Fitting a helical minibinder to a TetR-type protein

How does a small helical protein grip a surface that mixes oily aromatic rings, very short side chains and charged groups? Covering nonpolar surface is generally favorable, but polar groups that lose their water need new partners. That is the problem posed by this site on an HTH tetR-type domain-containing protein from Acetobacteraceae.

The target sequence: MLDAAHVMLQGEGIASLKLRAIARRAGVSATAGDPHFGNLAGLLSELAADGFAALGKAMHSAGSDVQGRGRAYMRFALTHPALFNLMFRSDALDWSRPRLKETSGEAFAFLGAQDADMASAQEAPRFAARWGIVHGLAALAVDGRLDTLRQQSGDDDLDALIGHALGLVSIA

The starting minibinder: SAFLGFMMLLLIEYQAARSREDKHRILDAMIQSMREDGPRYPRIARRFARILLKSDALTPEQRRALEEFAR

Predicted starting complex, target first:
Amino acid sequence: MLDAAHVMLQGEGIASLKLRAIARRAGVSATAGDPHFGNLAGLLSELAADGFAALGKAMHSAGSDVQGRGRAYMRFALTHPALFNLMFRSDALDWSRPRLKETSGEAFAFLGAQDADMASAQEAPRFAARWGIVHGLAALAVDGRLDTLRQQSGDDDLDALIGHALGLVSIA
Amino acid sequence: SAFLGFMMLLLIEYQAARSREDKHRILDAMIQSMREDGPRYPRIARRFARILLKSDALTPEQRRALEEFAR
């Protein structure tokens, strides 16, 4: 069922994700997912957890610098726009699920401060600014609101945008 | 830590939530995470508890739980 839901999300968007429709595409009964997911929110939460796991892996592979991780975040969002939008639909997800908690927490740890003790007041505003810039640009790009900048791009123009924006925050 | 990352994400989602029902659901998930991982990260849990105690929309049960971590 989860593989069918990934295909449907990517091809038809979040509105296509109904338990009966997913079960029909997977060739199983409408209740086959109940032991694993419980309900639609559970299935959507496992999809979102897959998304956060992939995002975390992409940022980890990009190295240790914030600009590289920010570019990996943007590329993930542009490559998987429907999954990206699902991951931040807090009204549709069950945040109490262990896998969603673990994968989302790990993904956002890569955007965390260099200081492991995030009780430091110095690093919390810097983290919020980095994530706000990276996520805001990614969301605008997914919505097509950066299309003027994208019309001329291969990846290089968007990579430059995120790097310059993050550089401005660091300078300030 | 994954605990810090999760708590940062959910604090932002809590502040962005439009309905009281969604705010309460997110806050309950945060409190559950603090109970599970807060003993390992007591200073982080305390900081989040103190931030959340400033909220207007706490139930008495949520307030008591947050006060436990805020000490």
């Amino acid at each position: 069922m989860l593989d069918a839901a990934h295909v449907m999300l990517q091809g038809e968007g979040i509105a296509s994700l109904k338990l009966r429709a997913i079960a029909r595409r997977a060739g199983v009964s409408a209740t086959a997912g109940d032991p694993h997911f419980g309900n639609l929110a559970g299935l959507l939460s496992e999809l979102a957890a897959d998304g956060f796991a992939a995002l975390g892996k992409a940022m980890h592979s990009a190295g240790s610098d914030v600009q590289g991780r920010g570019r990996a975040y943007m590329r993930f969002a542009l490559t998987h726009p429907a999954l990206f939008n699902l991951m931040f639909r807090s009204d549709a997800l069950d945040w109490s699920r262990p896998r969603l908690k673990e994968t989302s927490g790990e993904a956002f740890a890569f955007l965390g401060a260099q200081d492991a003790d995030m009780a430091s007041a110095q690093e919390a505003p810097r983290f919020a600014a980095r994530w706000g810039i990276v996520h805001g640009l990614a969301a605008l790009a997914v919505d097509g609101r950066l299309d003027t900048l994208r019309q001329q791009s291969g990846d290089d123009d968007l990579d430059a945008l995120i790097g310059h924006a993050l550089g401005l925050v660091s300078i300030a | 830590s994954a605990f810090l990352g999760f708590m940062m994400l959910l604090l932002i989602e809590y502040q962005a939530a439009r309905s009281r029902e969604d705010k309460h659901r997110i806050l309950d998930a945060m409190i559950q995470s603090m109970r599970e991982d807060g003993p390992r990260y007591p200073r982080i849990a305390r900081r989040f508890a103190r931030i959340l105690l400033k909220s207007d929309a706490l139930t008495p049960e949520q307030r008591r739980a947050l006060e436990e971590f805020a000490r």

Every structure and every change in binding described here is computed, and none has been checked by experiment.

Substitutions are always in the 71-residue binder, and all residues numbered 88 or higher belong to the target. Each candidate is built from the best design so far and compared with it.

1. Q: Is predicted binding gained or reduced with M to F at position 8, L to F at position 10 and E to P at position 36? Binder M8 touches target F127, L10 touches W95, and E36 forms a salt bridge with K101. A: Greatly reduced, and the starting design stays. No reliable bound arrangement emerges. Proline may disturb helix 2, or the rings may crowd the interface, but their effects cannot be separated.

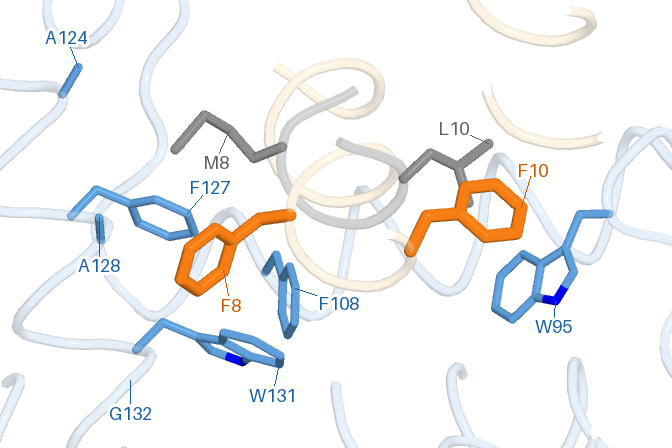
M to F at position 8 and L to F at position 10 near target W95 and F127, with old side chains gray, new ones orange and target residues blue. Each close-up shows one of several predicted models, with close polar atoms joined by dashes; the text goes by what most predictions agree on, which may be fewer bonds.

2. Q: What do F to I at position 6 and D to V at position 37 do to predicted affinity? F6 rests against target K101, and D37 pairs with its charge. A: They lower it sharply and are dropped. The binder's placement becomes uncertain, perhaps because the lysine loses an aromatic neighbor and an acidic partner together.

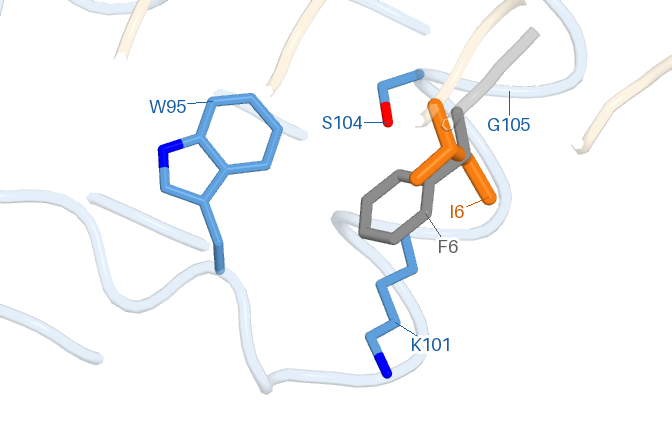
F to I at position 6, near target W95 and K101.

3. Q: Does G to Y at position 5 leave predicted binding intact? This helix 1 glycine only grazes target G105, F108 and A109. A: Yes, and it improves it, so Y5 is carried forward. The tyrosine lies against F108, A109, G112, E123 and F127, and hydrogen bonds to E123 and the A113 backbone. It probably fills space left open by the target's small residues while giving its hydroxyl polar partners.

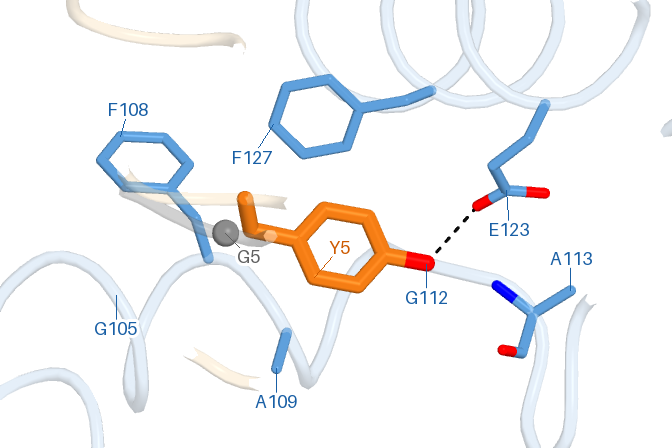
G to Y at position 5, among target F108, A113, E123 and F127.

4. Q: Is modelled binding gained or reduced with Y to F at position 5, L to V at position 10 and S to V at position 33? Y5 hydrogen bonds to target A113 and E123, L10 touches W95, and S33 hydrogen bonds to K101. A: Much reduced, and none is kept. The model finds no dependable pose. Losing both hydroxyls could matter, as could shortening the side chain beside W95.

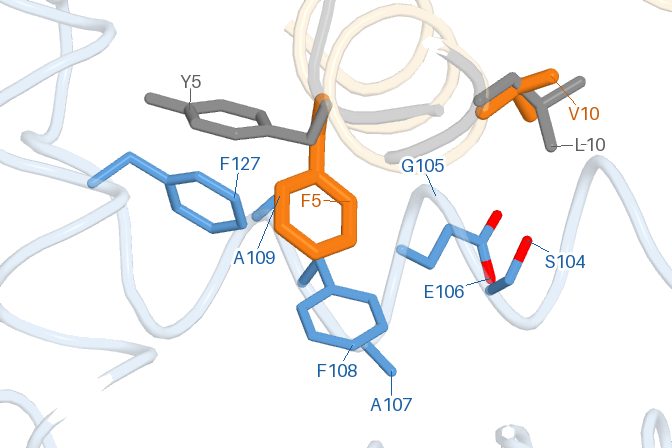
Y to F at position 5 and L to V at position 10, laid onto the earlier pose near target F108 and F127.

5. Q: What happens to predicted affinity with Y to I at position 5, F to I at position 6 and Q to Y at position 32? Y5 sits against target F108 and F127, F6 touches W95 and K101, and Q32 hydrogen bonds to the S96 backbone. A: It falls steeply, and the candidate is set aside. No trustworthy complex forms in the model. Branched isoleucines may be poor replacements for flat rings, though position 32 could also contribute.

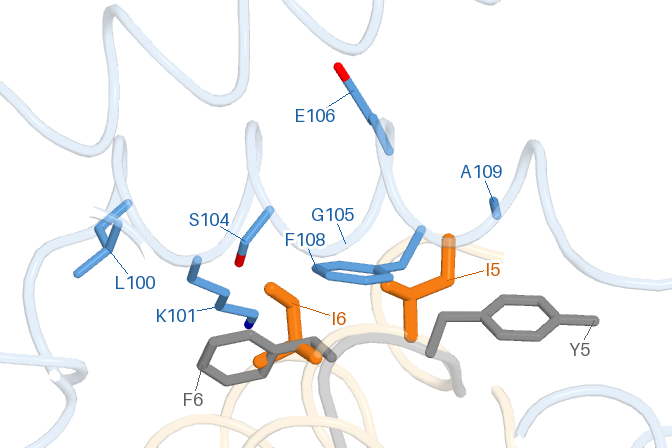
Y to I at position 5 and F to I at position 6, overlaid on the earlier pose near target K101 and F108.

6. Q: Does A to S at position 2, where alanine meets target G105 and E106, leave computed binding intact? A: Yes, essentially untouched, and the best design so far keeps A2. Serine meets the same residues, suggesting that either small side chain fits.

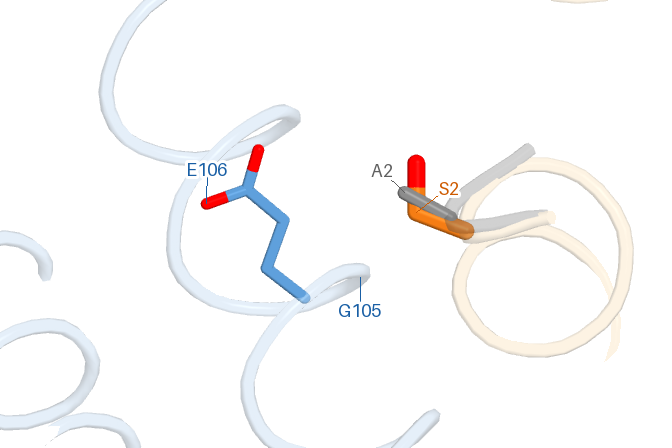
A to S at position 2, beside target G105 and E106.

7. Q: Is predicted binding gained or reduced with Y to W at position 5, L to G at position 9 and A to S at position 29? Y5 reaches target F108 and E123, L9 touches W95, F108 and W131, and A29 meets W95 and S96. A: Heavily reduced, so all are discarded. The pose is too uncertain to read contacts from. Glycine plausibly leaves a hole among the aromatics and loosens helix 1, but it is not tested alone.

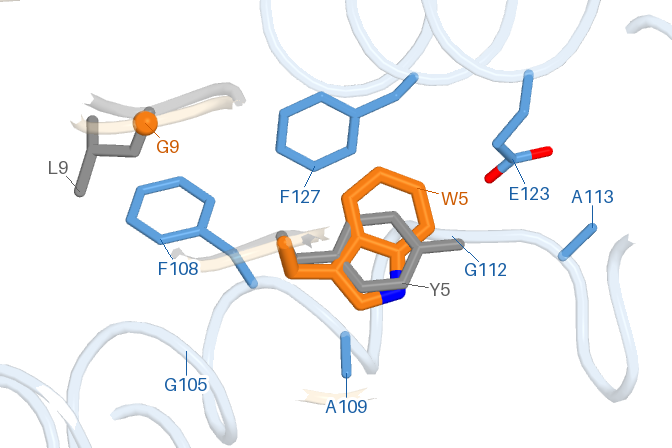
Y to W at position 5 and L to G at position 9, placed on the earlier pose near target F108, E123 and F127.

8. Q: What do L to F at position 4, D to E at position 22 and D to R at position 28 do to expected affinity? L4 touches target M118, D22 touches D91, and D28 has no lasting contact. A: They raise it, and all three are kept. F4 reaches E123 and A124 as well as M118, E22 adds a hydrogen bond to the D91 backbone, and R28 finds no steady partner. The broader ring and longer acid may both help, but neither can claim the credit alone.

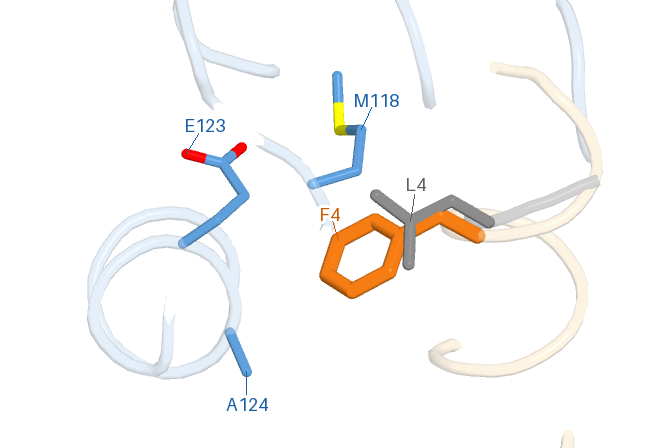
L to F at position 4, with target M118, E123 and A124.

9. Q: Does predicted binding survive S to Q at position 33, D to E at position 37 and R to Y at position 43? S33 now just brushes target K101, D37 forms a salt bridge with it, and R43 pairs with D117 and touches A119. A: No, it is badly impaired, and nothing is kept. The model cannot place the binder with confidence. Losing the D117 charge pair or crowding K101 with longer side chains could be responsible.

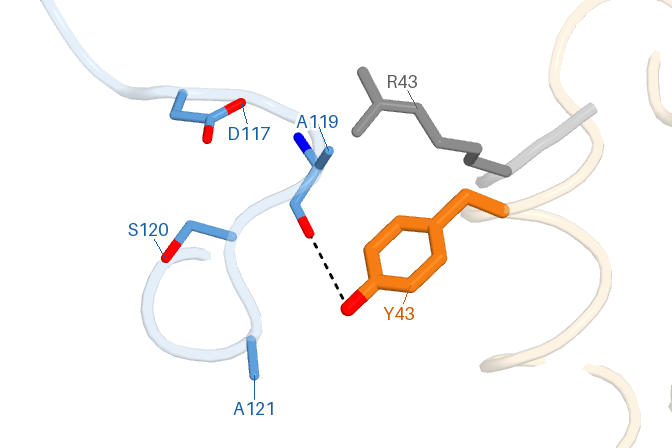
R to Y at position 43, near target D117 and A119.

10. Q: Is computed binding gained or reduced with I to S at position 26, a helix 2 residue with no persistent target contact? A: Reduced, so I26 stays. Serine makes no steady contact either, so direct contacts do not explain the result. Binder A29 loses target S96, and E22 sits close to the like-charged D91, hinting that isoleucine helps position the helix.

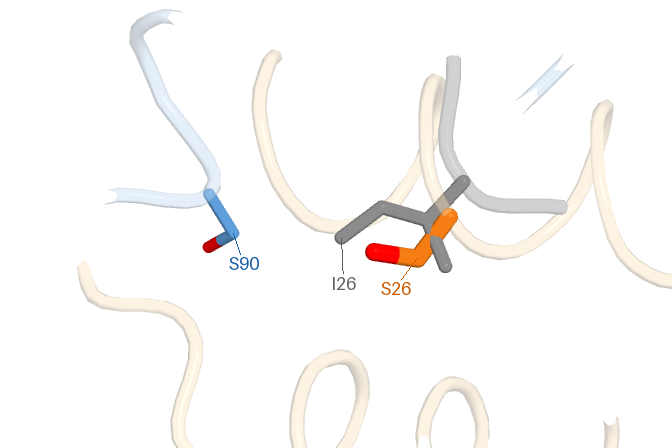
I to S at position 26, with target S90.

11. Q: What do L to A at position 10 and E to R at position 67 do to predicted affinity? L10 leans on target W95, while E67 in helix 4 has no regular target partner. A: They lower it greatly and are dropped. Neither new residue holds a target contact, and binder F4 and Q32 lose their links to A124 and S96, respectively. Uncovering W95 is the likelier cause, although the charge reversal may contribute.

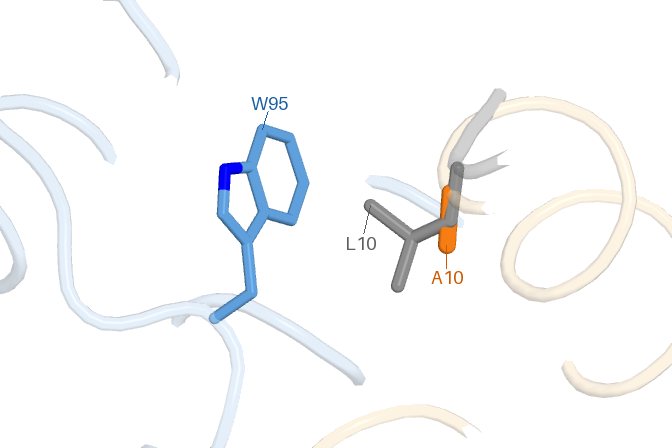
L to A at position 10, beside target W95.

12. Q: Does M to S at position 8, where methionine touches target A124 and F127, leave modelled binding intact? A: Yes, it is about the same, and M8 stays in the best design so far. Serine retains F127 but loses A124, so the longer side chain appears to add little.

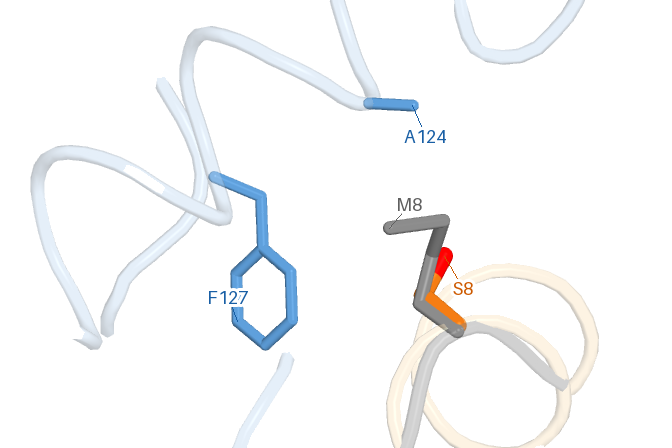
M to S at position 8, with target A124 and F127.

13. Q: Is predicted binding gained or reduced with A to S at position 2 and Y to N at position 41? A2 meets target G105 and E106, while Y41 lies in a loop without steady target contact. A: Gained, and both are carried forward. The contacts are unchanged and do not explain why. Since S2 alone made little difference in candidate 6, an indirect effect of the loop substitution is plausible.

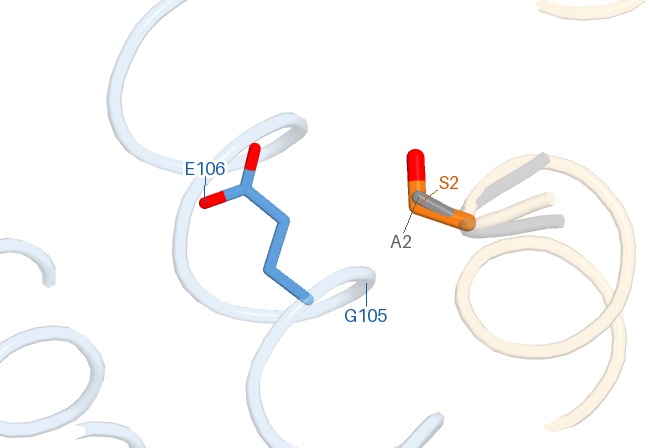
A to S at position 2, next to target G105 and E106.

14. Q: What does Y to W at position 5 do to predicted affinity? Y5 now nestles against target F108, A109, G112, M118 and F127, and hydrogen bonds to E123. A: It lowers it, so Y5 remains. Tryptophan keeps the packing partners but loses the hydrogen bond. Binder F4 also loses E123 and A124, and M8 loses A124, suggesting that the larger ring disturbs its neighbors.

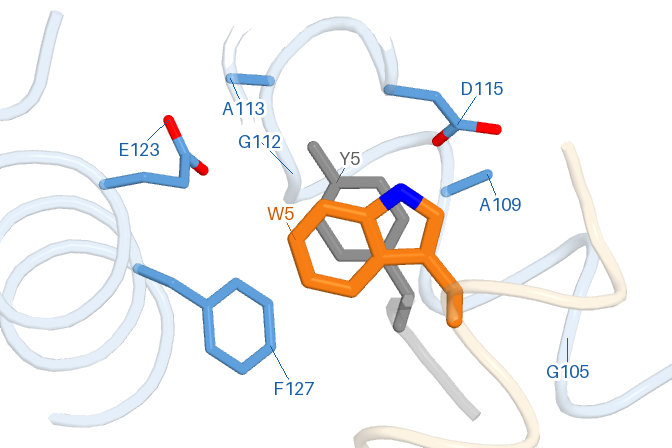
Y to W at position 5, among target A109, G112, E123 and F127.

15. Q: Is computed binding left intact by M to S at position 8, L to F at position 9 and F to L at position 69? M8 touches target A124 and F127, L9 meets W95, F108 and W131, and F69 has no stable target contact. A: Yes, and it improves, so all three are kept. F9 adds F88 to leucine's partners, S8 retains F127, and L69 remains without a partner. The gain comes even though binder R43 loses its salt bridge and E22 its backbone hydrogen bond. Better filling of the aromatic cluster is a likely reason, though F9 is not tested alone.

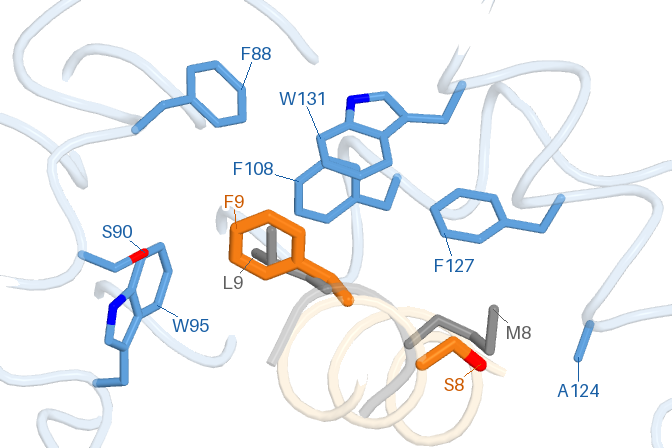
L to F at position 9 and M to S at position 8, with target F88, W95, F108, F127 and W131.

16. Q: Is predicted binding gained or reduced with E to P at position 13, D to S at position 37 and I to L at position 44? E13 hydrogen bonds to target S90, D37 pairs with K101, and I44 touches M118. A: Sharply reduced, and the candidate is dropped. L44 still reaches M118, but P13 and S37 lose their partners. The missing polar links probably matter, and proline may also distort helix 1.

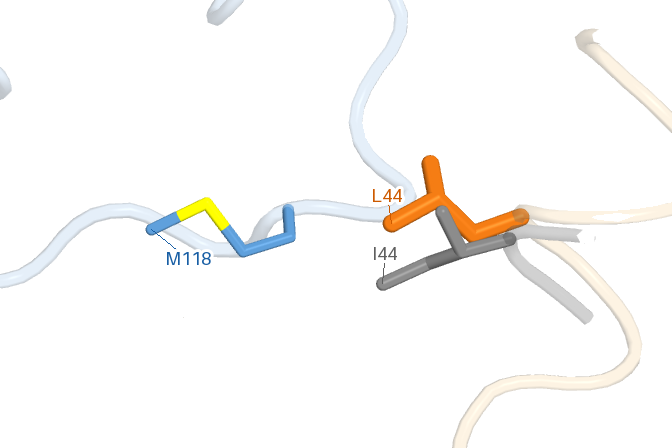
I to L at position 44, beside target M118.

17. Q: What do S to A at position 2, Y to G at position 5 and F to L at position 9 do to modelled affinity? S2 meets target G105 and E106, Y5 spans F108 to E123, and F9 sits in the aromatic cluster. A: They lower it greatly and are not kept. A2 holds the same contacts, but G5 only skims the surface and L9 misses F88. Given candidate 3, removing tyrosine probably explains at least part of the loss.

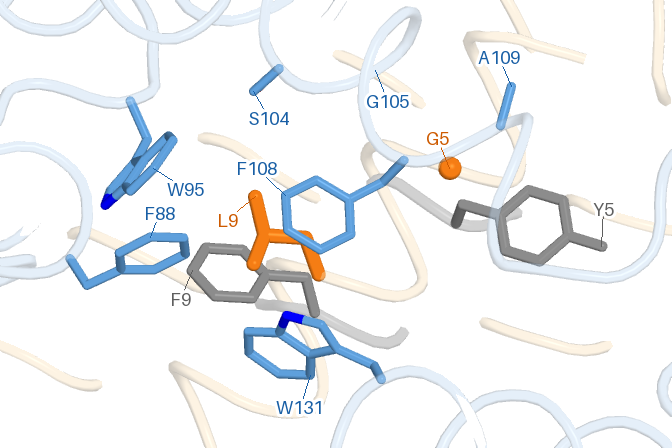
F to L at position 9 and Y to G at position 5, near target F88, W95, F108 and W131.

18. Q: Does predicted binding hold up with F to R at position 4, F to L at position 9 and S to Q at position 33? F4 touches target M118, E123 and A124, F9 meets F88 and the nearby rings, and S33 lightly brushes K101. A: No, it is severely impaired, and none is retained. No convincing pose emerges. Removing both rings may cost too much nonpolar contact, though Q33, also present in candidate 9, could share the blame.

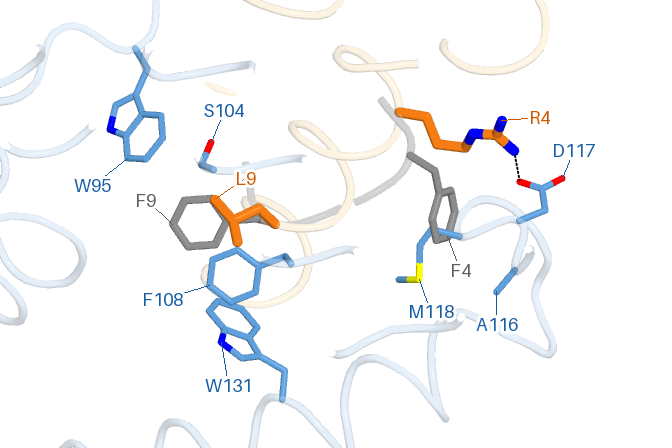
F to L at position 9 and F to R at position 4, near target W95, F108, M118 and W131.

The best design overall is candidate 15, which is predicted to bind far better than the start and has a confidently modelled interface. It combines the substitutions from candidates 3, 8, 13 and 15.

Its sequence: SSFFYFMSFLLIEYQAARSREEKHRILRAMIQSMREDGPRNPRIARRFARILLKSDALTPEQRRALEELAR

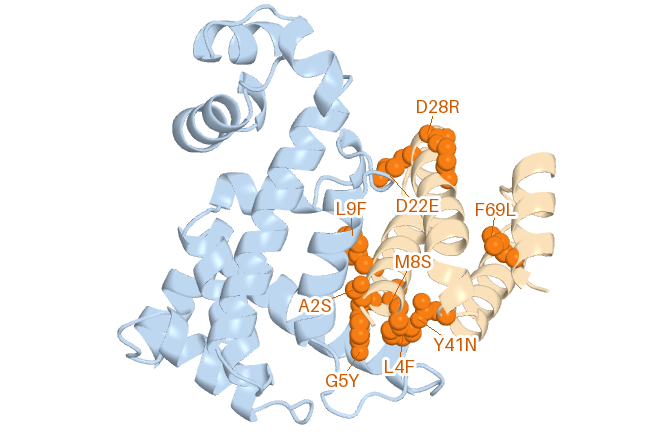
The whole final complex, with the target pale blue, the binder pale orange and side chains that differ from the start as orange spheres.

What does this target want from a binder? The predictions favor an aromatic face on helix 1. The clearest case is tyrosine at position 5, which lies against target F108 and F127, hydrogen bonds to E123, and outperforms both glycine and tryptophan. Phenylalanine is favored at position 9, among target F88, W95, F108 and W131, and at position 4, beside M118, though both are judged only alongside other substitutions. Binder F6 and L10 cover target W95, and I12 covers W131. Positions 2 and 8 tolerate a small serine.

Around that core, the favored design keeps polar partners: binder E13 for target S90, R25 and Q32 for the backbones of D91 and S96, and the acidic E36 and D37 for K101. It also keeps the nonpolar I26, which seems to help indirectly.

The predictions argue against shrinking the large nonpolar side chains at positions 9, 10 and 26, putting proline in the contacting helices, or stripping the acids from around target K101. Apart from position 26, those warnings rest on combined substitutions, so each residue's share remains uncertain.